Side chains at a minibinder interface with a Mut7-C RNAse domain

The surface this binder covers runs across several helices, a strand edge and the adjoining loops, mixing aromatic and aliphatic side chains with a few charged ones. It belongs to a Mut7-C RNAse domain-containing protein from Actinomycetota, and the binder is a three-helix protein of 69 residues. Every structure and binding verdict here is computed from a model, not measured.

Target sequence: MTSSEPCFIADRMLGRLARYLRLMGYDVSYPPSTSDAHLIAMARAEGRVLLTRDHGISLREGPRAGAPVVIEIRSSQILHQLRQLVQEGWVTRFLEPRCPVCNARLKAMEEWEARHLLPPYTLATQESFNFCRSCNCVLWEGSHWKDFRARIAHALNPR

Starting binder: QSNKSQQDALSEIFPENPKIKIYLELYDQLDEIYDKSLGDPEALKEFERLEKEYDETFEEILKEEIDNQ

Modelled complex:
């Protein structure tokens, strides 16, 4: 990718990976109850990299013109999945997070809105309030979220 | 119930971990006692106990989800 981050589509077995990638800021489509043929067609039509645990999809879509890019995710462990994507050059940095539920870009919540909607402990102790209009929910990134991100960053680039 | 989905981002990442329920319950208890803890020594002790449990539950979740293979 020369000027933009890749967009992904994940098969049904990779819902957890899709949520992690969305919180890392990547555009990940995660369609429910979609056949392999439909996933492949959607990947191709939308220019998305297909993430799959299905070796058979990888074999059928091998290197040929017009085929979508397919990544076979080899591990069931989330950190190994993320590490694979980092090592293969697909995930290179943390971006502004997307909603883990619906993939929409989050909107920063104004202070007056947060003060109006959130309880006192949350307001006193948390930072970075974000709103997903599609899900109609508030997400915040507290000290535990910062620690989580630091652990992911360390795991993906161990020294 | 347009604003009921007020959530820590972590609960959306680990929805399958059974300790997420405990984690969210501890957060709710912290929220409930916070204002009182600013002026009542007994409430402050309970707040500090809950905060320790909250942090420990987080660490257990991370061990299970990230540090373990």
């Amino acid at each position: 990718m020369t000027s933009s981050e890749p967009c992904f589509i994940a098969d049904r077995m990779l819902g957890r990976l899709a949520r992690y990638l969305r919180l890392m800021g990547y555009d990940v489509s995660y369609p429910p109850s979609t056949s392999d043929a439909h996933l492949i067609a959607m990947a191709r039509a939308e220019g998305r990299v297909l993430l799959t645990r299905d070796h058979g999809i990888s074999l059928r879509e091998g290197p040929r013109a017009g085929a979508p890019v397919v990544i076979e995710i080899r591990s069931s462990q989330i950190l190994h999945q993320l590490r694979q994507l980092v090592q293969e050059g697909w995930v290179t940095r943390f971006l502004e997070p997307r909603c883990p539920v619906c993939n929409a870009r989050l909107k920063a919540m104004e202070e007056w809105e947060a003060r109006h909607l959130l309880p006192p402990y949350t307001l006193a102790t948390q930072e970075s309030f974000n709103f997903c209009r599609s899900c109609n929910c508030v997400l915040w990134e507290g000290s535990h979220w910062k620690d989580f991100r630091a652990r992911i960053a360390h795991a993906l680039n161990p020294r | 119930q347009s604003n009921k989905s007020q959530q820590d981002a972590l609960s959306e990442i680990f929805p399958e971990n059974p300790k997420i329920k405990i984690y969210l319950e501890l957060y709710d208890q912290l929220d409930e006692i916070y204002d009182k803890s600013l002026g009542d020594p007994e409430a402050l002790k309970e707040f500090e106990r809950l905060e320790k449990e909250y942090d420990e539950t987080f660490e257990e979740i991370l061990k299970e989800e990230i540090d373990n293979q």

Each candidate is made from and compared with the parent sequence, meaning the best design so far. Mutations always refer to the binder.

The first candidate combines Glu12Ile, Glu16Ile and Glu65Met. Glu12 touches target Pro100 and makes a backbone hydrogen bond to target Arg19, while Glu16 and Glu65 form salt bridges with target Arg19 and Arg16, respectively. It ranks far worse, with no reliable bound structure. Removing the acidic partners of both arginines is a plausible cause.

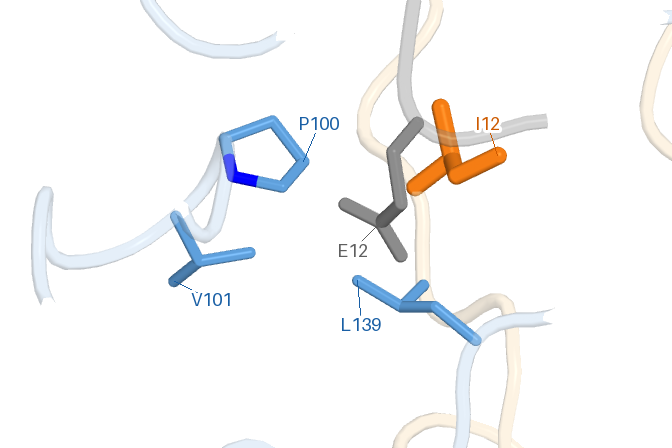
Glu12Ile is overlaid on the parent pose near target Pro100, Val101 and Leu139, with the old side chain gray, the new one orange and target residues blue. Here and below, any dashes link polar atoms that lie close in one sampled model; the discussion ignores those that don't recur across predictions.

Next come Leu10Val and Asp31Leu. Leu10, in helix 1, rests against target Phe148, and Asp31, in helix 2, against target Pro119 and Tyr121. Predicted binding is sharply reduced, and the binder's placement is uncertain. Valine is shorter and less suited to a helix than leucine, though either mutation could be responsible.

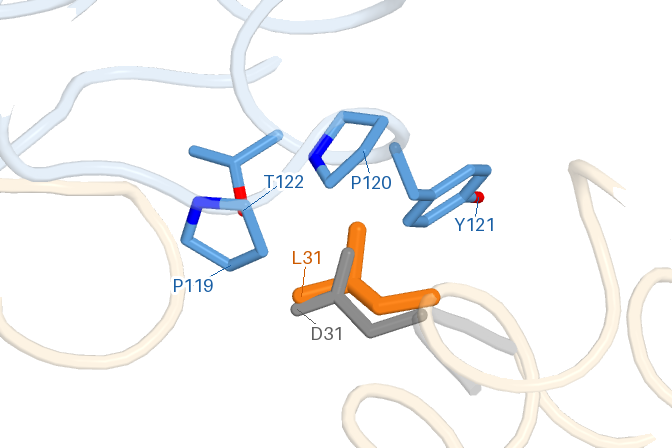
Asp31Leu is laid onto the parent pose beside target Pro119, Pro120, Tyr121 and Thr122.

Leu30Ala and Tyr34Leu change two helix 2 residues that meet target Tyr121, with Tyr34 also reaching target Pro120 and Ala124. This candidate ranks far worse. No dependable complex emerges, perhaps because the smaller side chains leave the target's ring poorly covered.

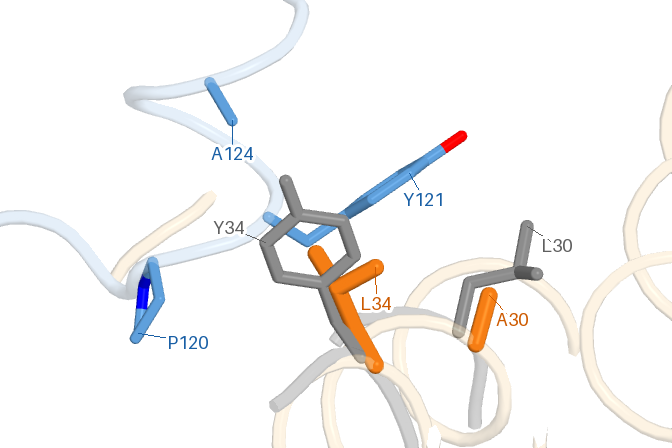
Tyr34Leu and Leu30Ala appear on the parent pose with target Pro120, Tyr121 and Ala124.

Ile66Leu alters a helix 3 residue that contacts target Leu79 and Phe148. Predicted binding is essentially unchanged, and the parent sequence stays. Leucine keeps only the Leu79 contact, while binder Ile13 gains a backbone hydrogen bond to target Arg19. The position seems to accept either aliphatic shape.

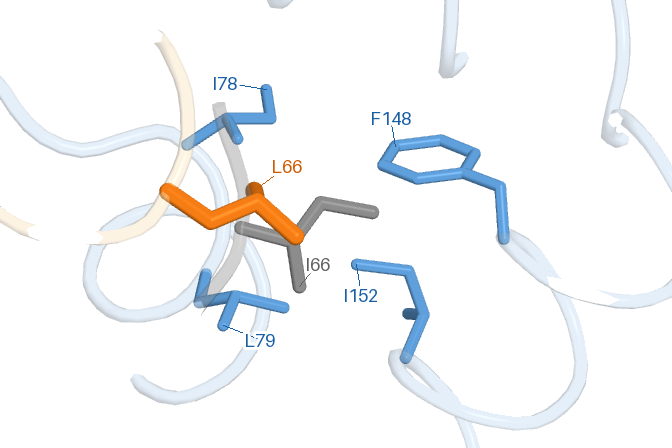
Ile66Leu is shown with target Ile78, Leu79, Phe148 and Ile152.

Glu12Trp is paired with Leu30Ser, replacing the glutamate beside target Arg19 and Pro100 and the leucine against target Tyr121. The pair ranks far worse and cannot be placed with confidence. Tryptophan may crowd its neighbors, or serine may offer Tyr121 too little nonpolar surface.

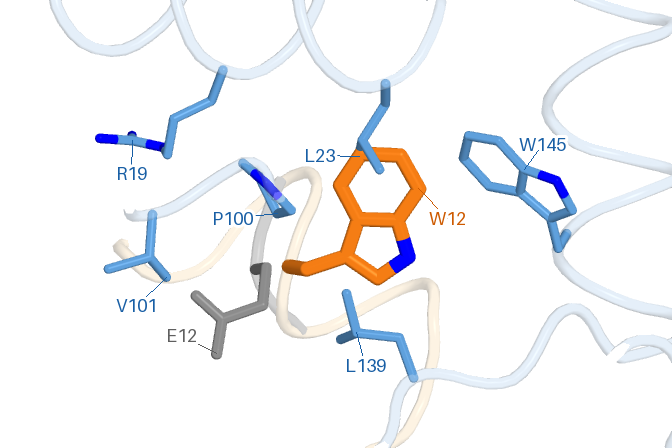
Glu12Trp is superimposed on the parent pose near target Arg19, Leu23, Pro100 and Trp145.

Phe47Glu changes a single helix 3 residue whose ring leans on target Tyr121. Predicted binding is greatly reduced, leaving no trustworthy pose. A charge probably fits badly in this hydrophobic cluster, and it might also disturb the binder's own fold.

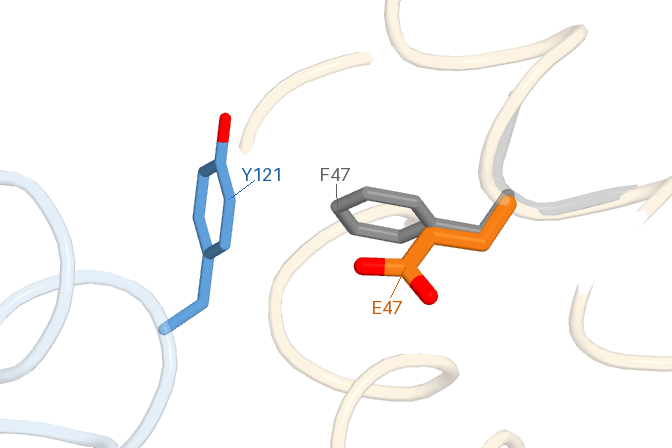
Phe47Glu is drawn on the parent pose next to target Tyr121.

Another candidate carries Asn3Asp, Leu30Lys and Phe58His. On the target, Asn3 only grazes Asn136, Leu30 meets Tyr121, and Phe58 lies against His144 and Asp147. It ranks far worse, without a convincing bound arrangement. Making two packing residues more polar may explain this, although position 30 has never been changed alone.

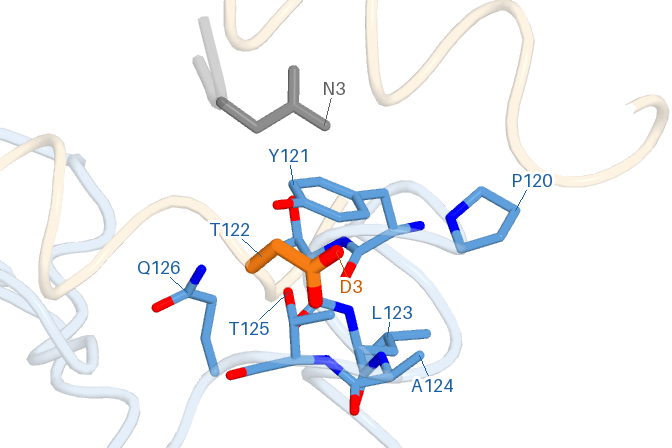
Asn3Asp is overlaid on the parent pose, with target residues Pro120 through Gln126 drawn.

Ser5Glu, Asp8Glu and Ala9Leu sit around the start of helix 1. Ser5 and Ala9 pair their backbones with target Val138 and Trp140, respectively, while Asp8 touches target Trp140 and Ala9 also touches target Trp145. Predicted binding is reduced. The pose is too uncertain to say why, though larger side chains could upset the backbone pairing.

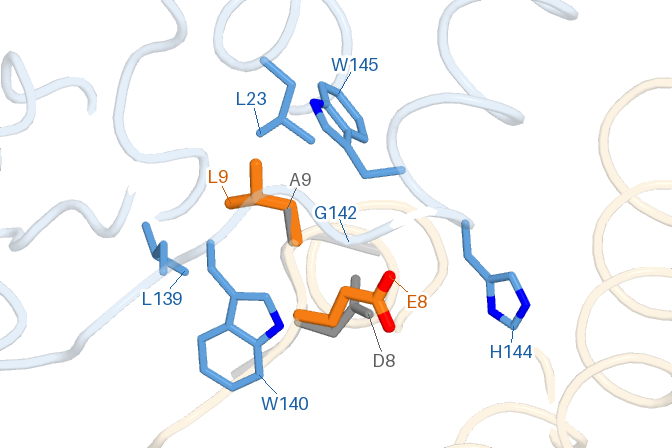
Ala9Leu and Asp8Glu are shown near target Leu23, Leu139, Trp140 and Trp145.

Asn3Pro comes with Gln6Phe. Asn3, in the N-terminal loop, has only its faint contact with target Asn136, whereas Gln6 hydrogen bonds to the backbone of target Leu117 and touches target Leu118 and Trp140. The candidate ranks better and becomes the parent sequence.

Pro3 now meets target Leu118, and Phe6 reaches target Trp145 and Phe148. The backbone pairing shifts too: binder Lys4 bonds to target Val138, while Ser5 and Gln7 lose their backbone bonds there. The gain may come from this reseating of the whole N-terminal segment, and neither mutation can be credited alone.

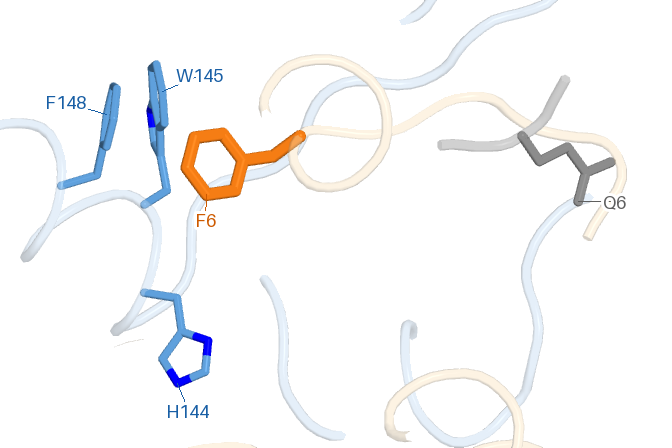
Gln6Phe is shown by target His144, Trp145 and Phe148, with the old binder laid onto the new pose.

Phe6Trp, Leu10Tyr and Phe58Tyr follow. On the target, Phe6 contacts Trp145 and Phe148, Leu10 contacts Phe148, and Phe58 contacts His144. Predicted binding is strongly reduced, and the model settles on no clear pose. All three replacements add bulk and a polar group, which this patch may lack room for.

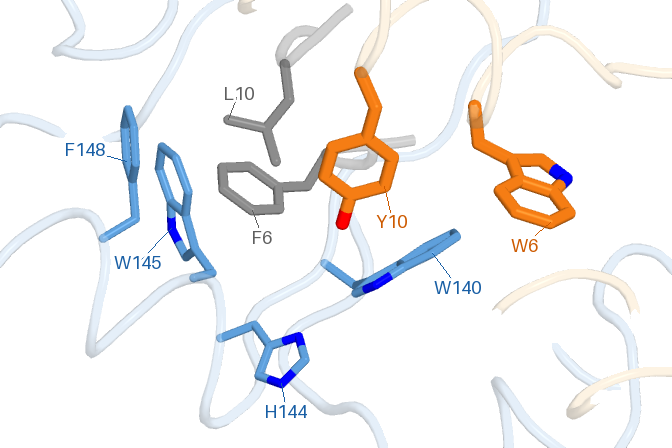
Phe6Trp and Leu10Tyr are placed on the parent pose among target Trp140, His144, Trp145 and Phe148.

Phe14Gln and Asp55Glu affect a loop residue resting on target Phe148 and a helix 3 residue hydrogen bonded to target His144. Together they rank far worse, with no reliable complex. Glutamine gives up an aromatic surface and glutamate may overshoot the histidine, so either could matter.

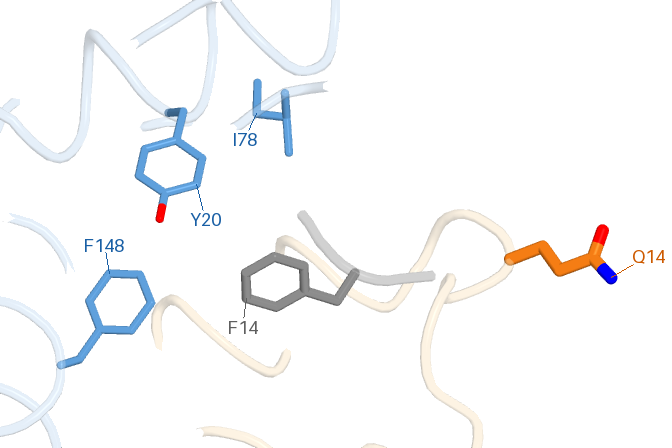
Phe14Gln is overlaid on the parent pose near target Tyr20, Ile78 and Phe148.

Now consider Ala9Ile, Ile13Leu and Ile20Met. In helix 1, Ala9 touches target Leu23, and Ile13 touches target Tyr20 and Leu23. Ile20, in helix 2, has no consistent target contact. Predicted binding is improved, and all three are carried forward.

Ile9 adds target Pro100 and Leu139, Leu13 adds target Phe148 and a backbone hydrogen bond to target Arg16, and Met20 still has no lasting contact. Binder Phe6 gains backbone pairing with target Val138, although Glu12 and Pro15 lose packing against target Arg19 and Arg16. Fuller coverage of the hydrophobic surface under helix 1 is the likely benefit.

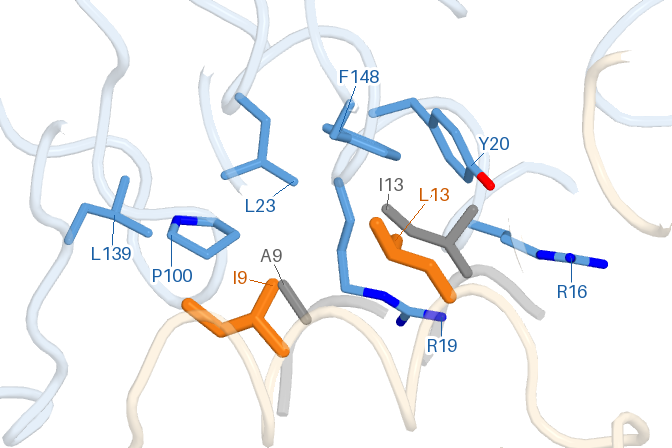
Ile13Leu and Ala9Ile are shown with target Tyr20, Leu23, Pro100, Leu139 and Phe148.

Ile9Pro, Leu10Arg and Phe47Leu replace the isoleucine against target Leu23, Pro100 and Leu139, the leucine against target Phe148, and the ring against target Tyr121. This candidate ranks far worse, and its binding mode is unresolved. I suspect the first two, since proline disrupts helices and arginine brings charge to a nonpolar contact.

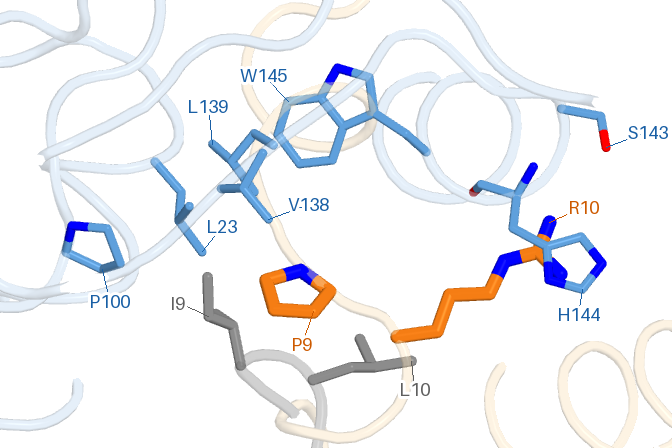
Ile9Pro and Leu10Arg are laid onto the parent pose near target Leu23, Pro100, Leu139 and Trp145.

Ser5Thr changes only the loop residue just before helix 1, which lies against target Trp140. It ranks better and joins the parent sequence. Threonine touches the same tryptophan, so the contacts do not explain the gain. Its extra methyl might tighten the fit or restrain the loop.

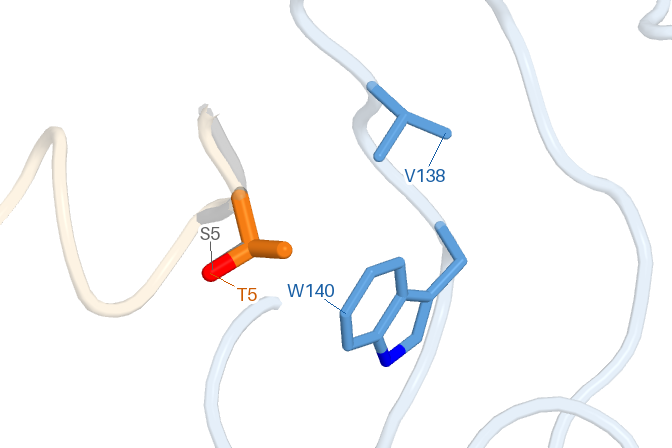
Ser5Thr is shown beside target Val138 and Trp140.

Phe6Tyr is combined with Tyr34His. Phe6 sits among target Leu139, His144, Trp145 and Phe148, while Tyr34 covers target Pro120, Tyr121 and Ala124. Predicted binding is greatly reduced. Tyr6 contacts target Trp140 and His144, His34 keeps only Tyr121, and binder Leu13 and Phe58 lose target Phe148 and Asp147, respectively. The hydroxyl may push the ring out of its site, while histidine seems to cover too little.

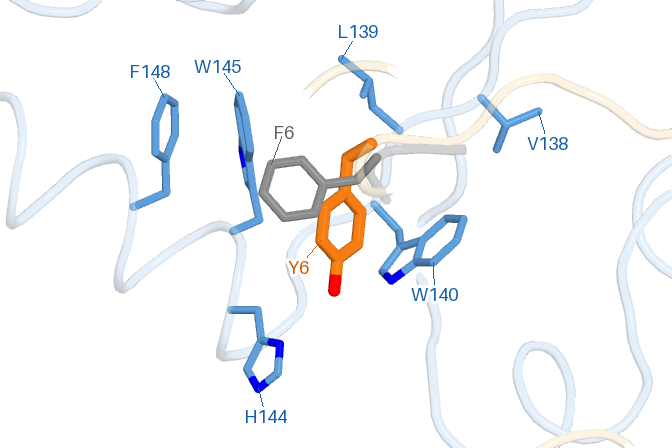
Phe6Tyr is shown with target Leu139, Trp140, His144, Trp145 and Phe148.

Phe6Gln, Phe47Leu and Leu62Met are tried together. Phe6 occupies that same site around target Trp145, Phe47 meets target Tyr121, and Leu62, in helix 3, touches target Asp147, Phe148 and Arg151. The candidate ranks better, and all three mutations are kept.

Gln6 restores the starting residue in a different setting: it packs against target Leu139, Trp140 and Trp145 and hydrogen bonds to both the backbone and side chain of Trp140. Leu47 retains target Tyr121, which binder Glu51 now also touches, and Met62 retains target Phe148 and Arg151. Binder Leu10 gains target Trp145. The new hydrogen bonds plausibly repay the lost ring, but the individual contributions are not separated.

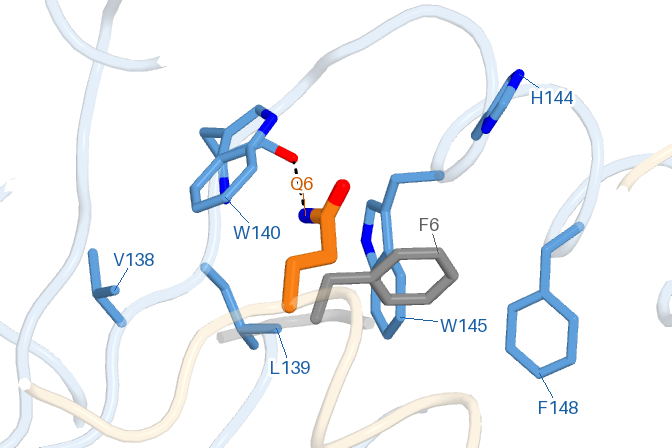
Phe6Gln is shown with target Val138, Leu139, Trp140 and Trp145.

That candidate is the best overall and ranks far better than the start, with a confidently predicted interface. It carries Asn3Pro, Ser5Thr, Ala9Ile, Ile13Leu, Ile20Met, Phe47Leu and Leu62Met.

Final binder: QSPKTQQDILSELFPENPKMKIYLELYDQLDEIYDKSLGDPEALKELERLEKEYDETFEEIMKEEIDNQ

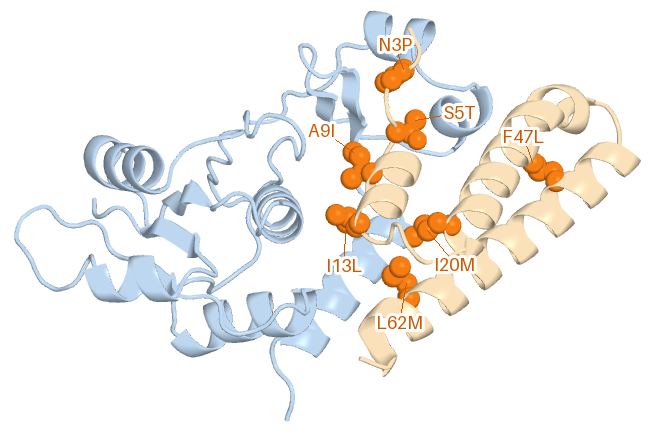
The whole final complex has the target in pale blue, the binder in pale orange and side chains that differ from the start as orange spheres.

The predictions favor a binder whose N-terminal backbone pairs with the target strand around Val138, with proline at position 3 and threonine at 5. Position 6 can pack as phenylalanine or, in the best design, hydrogen bond to target Trp140 as glutamine. Aliphatic side chains at 9, 10 and 13, plus phenylalanine at 14, suit the hydrophobic surface formed by target Tyr20, Leu23, Leu139, Trp145 and Phe148.

Around target Tyr121, the favored arrangement is binder Leu30, Asp31 and Tyr34 with a hydrophobic residue at 47, which need not be aromatic. Binder Tyr23 and Asp55 hydrogen bond to target His144, nonpolar residues at 58, 62 and 66 cover target Phe148, and acids at 59 and 67 pair with target Arg151.

The clearest thing to avoid is a negative charge at 47. With less certainty, because these mutations came in groups, the predictions also disfavor small or polar residues at 30, smaller ones at 34, tyrosine or tryptophan at 6, and proline or charge on the hydrophobic face of helix 1.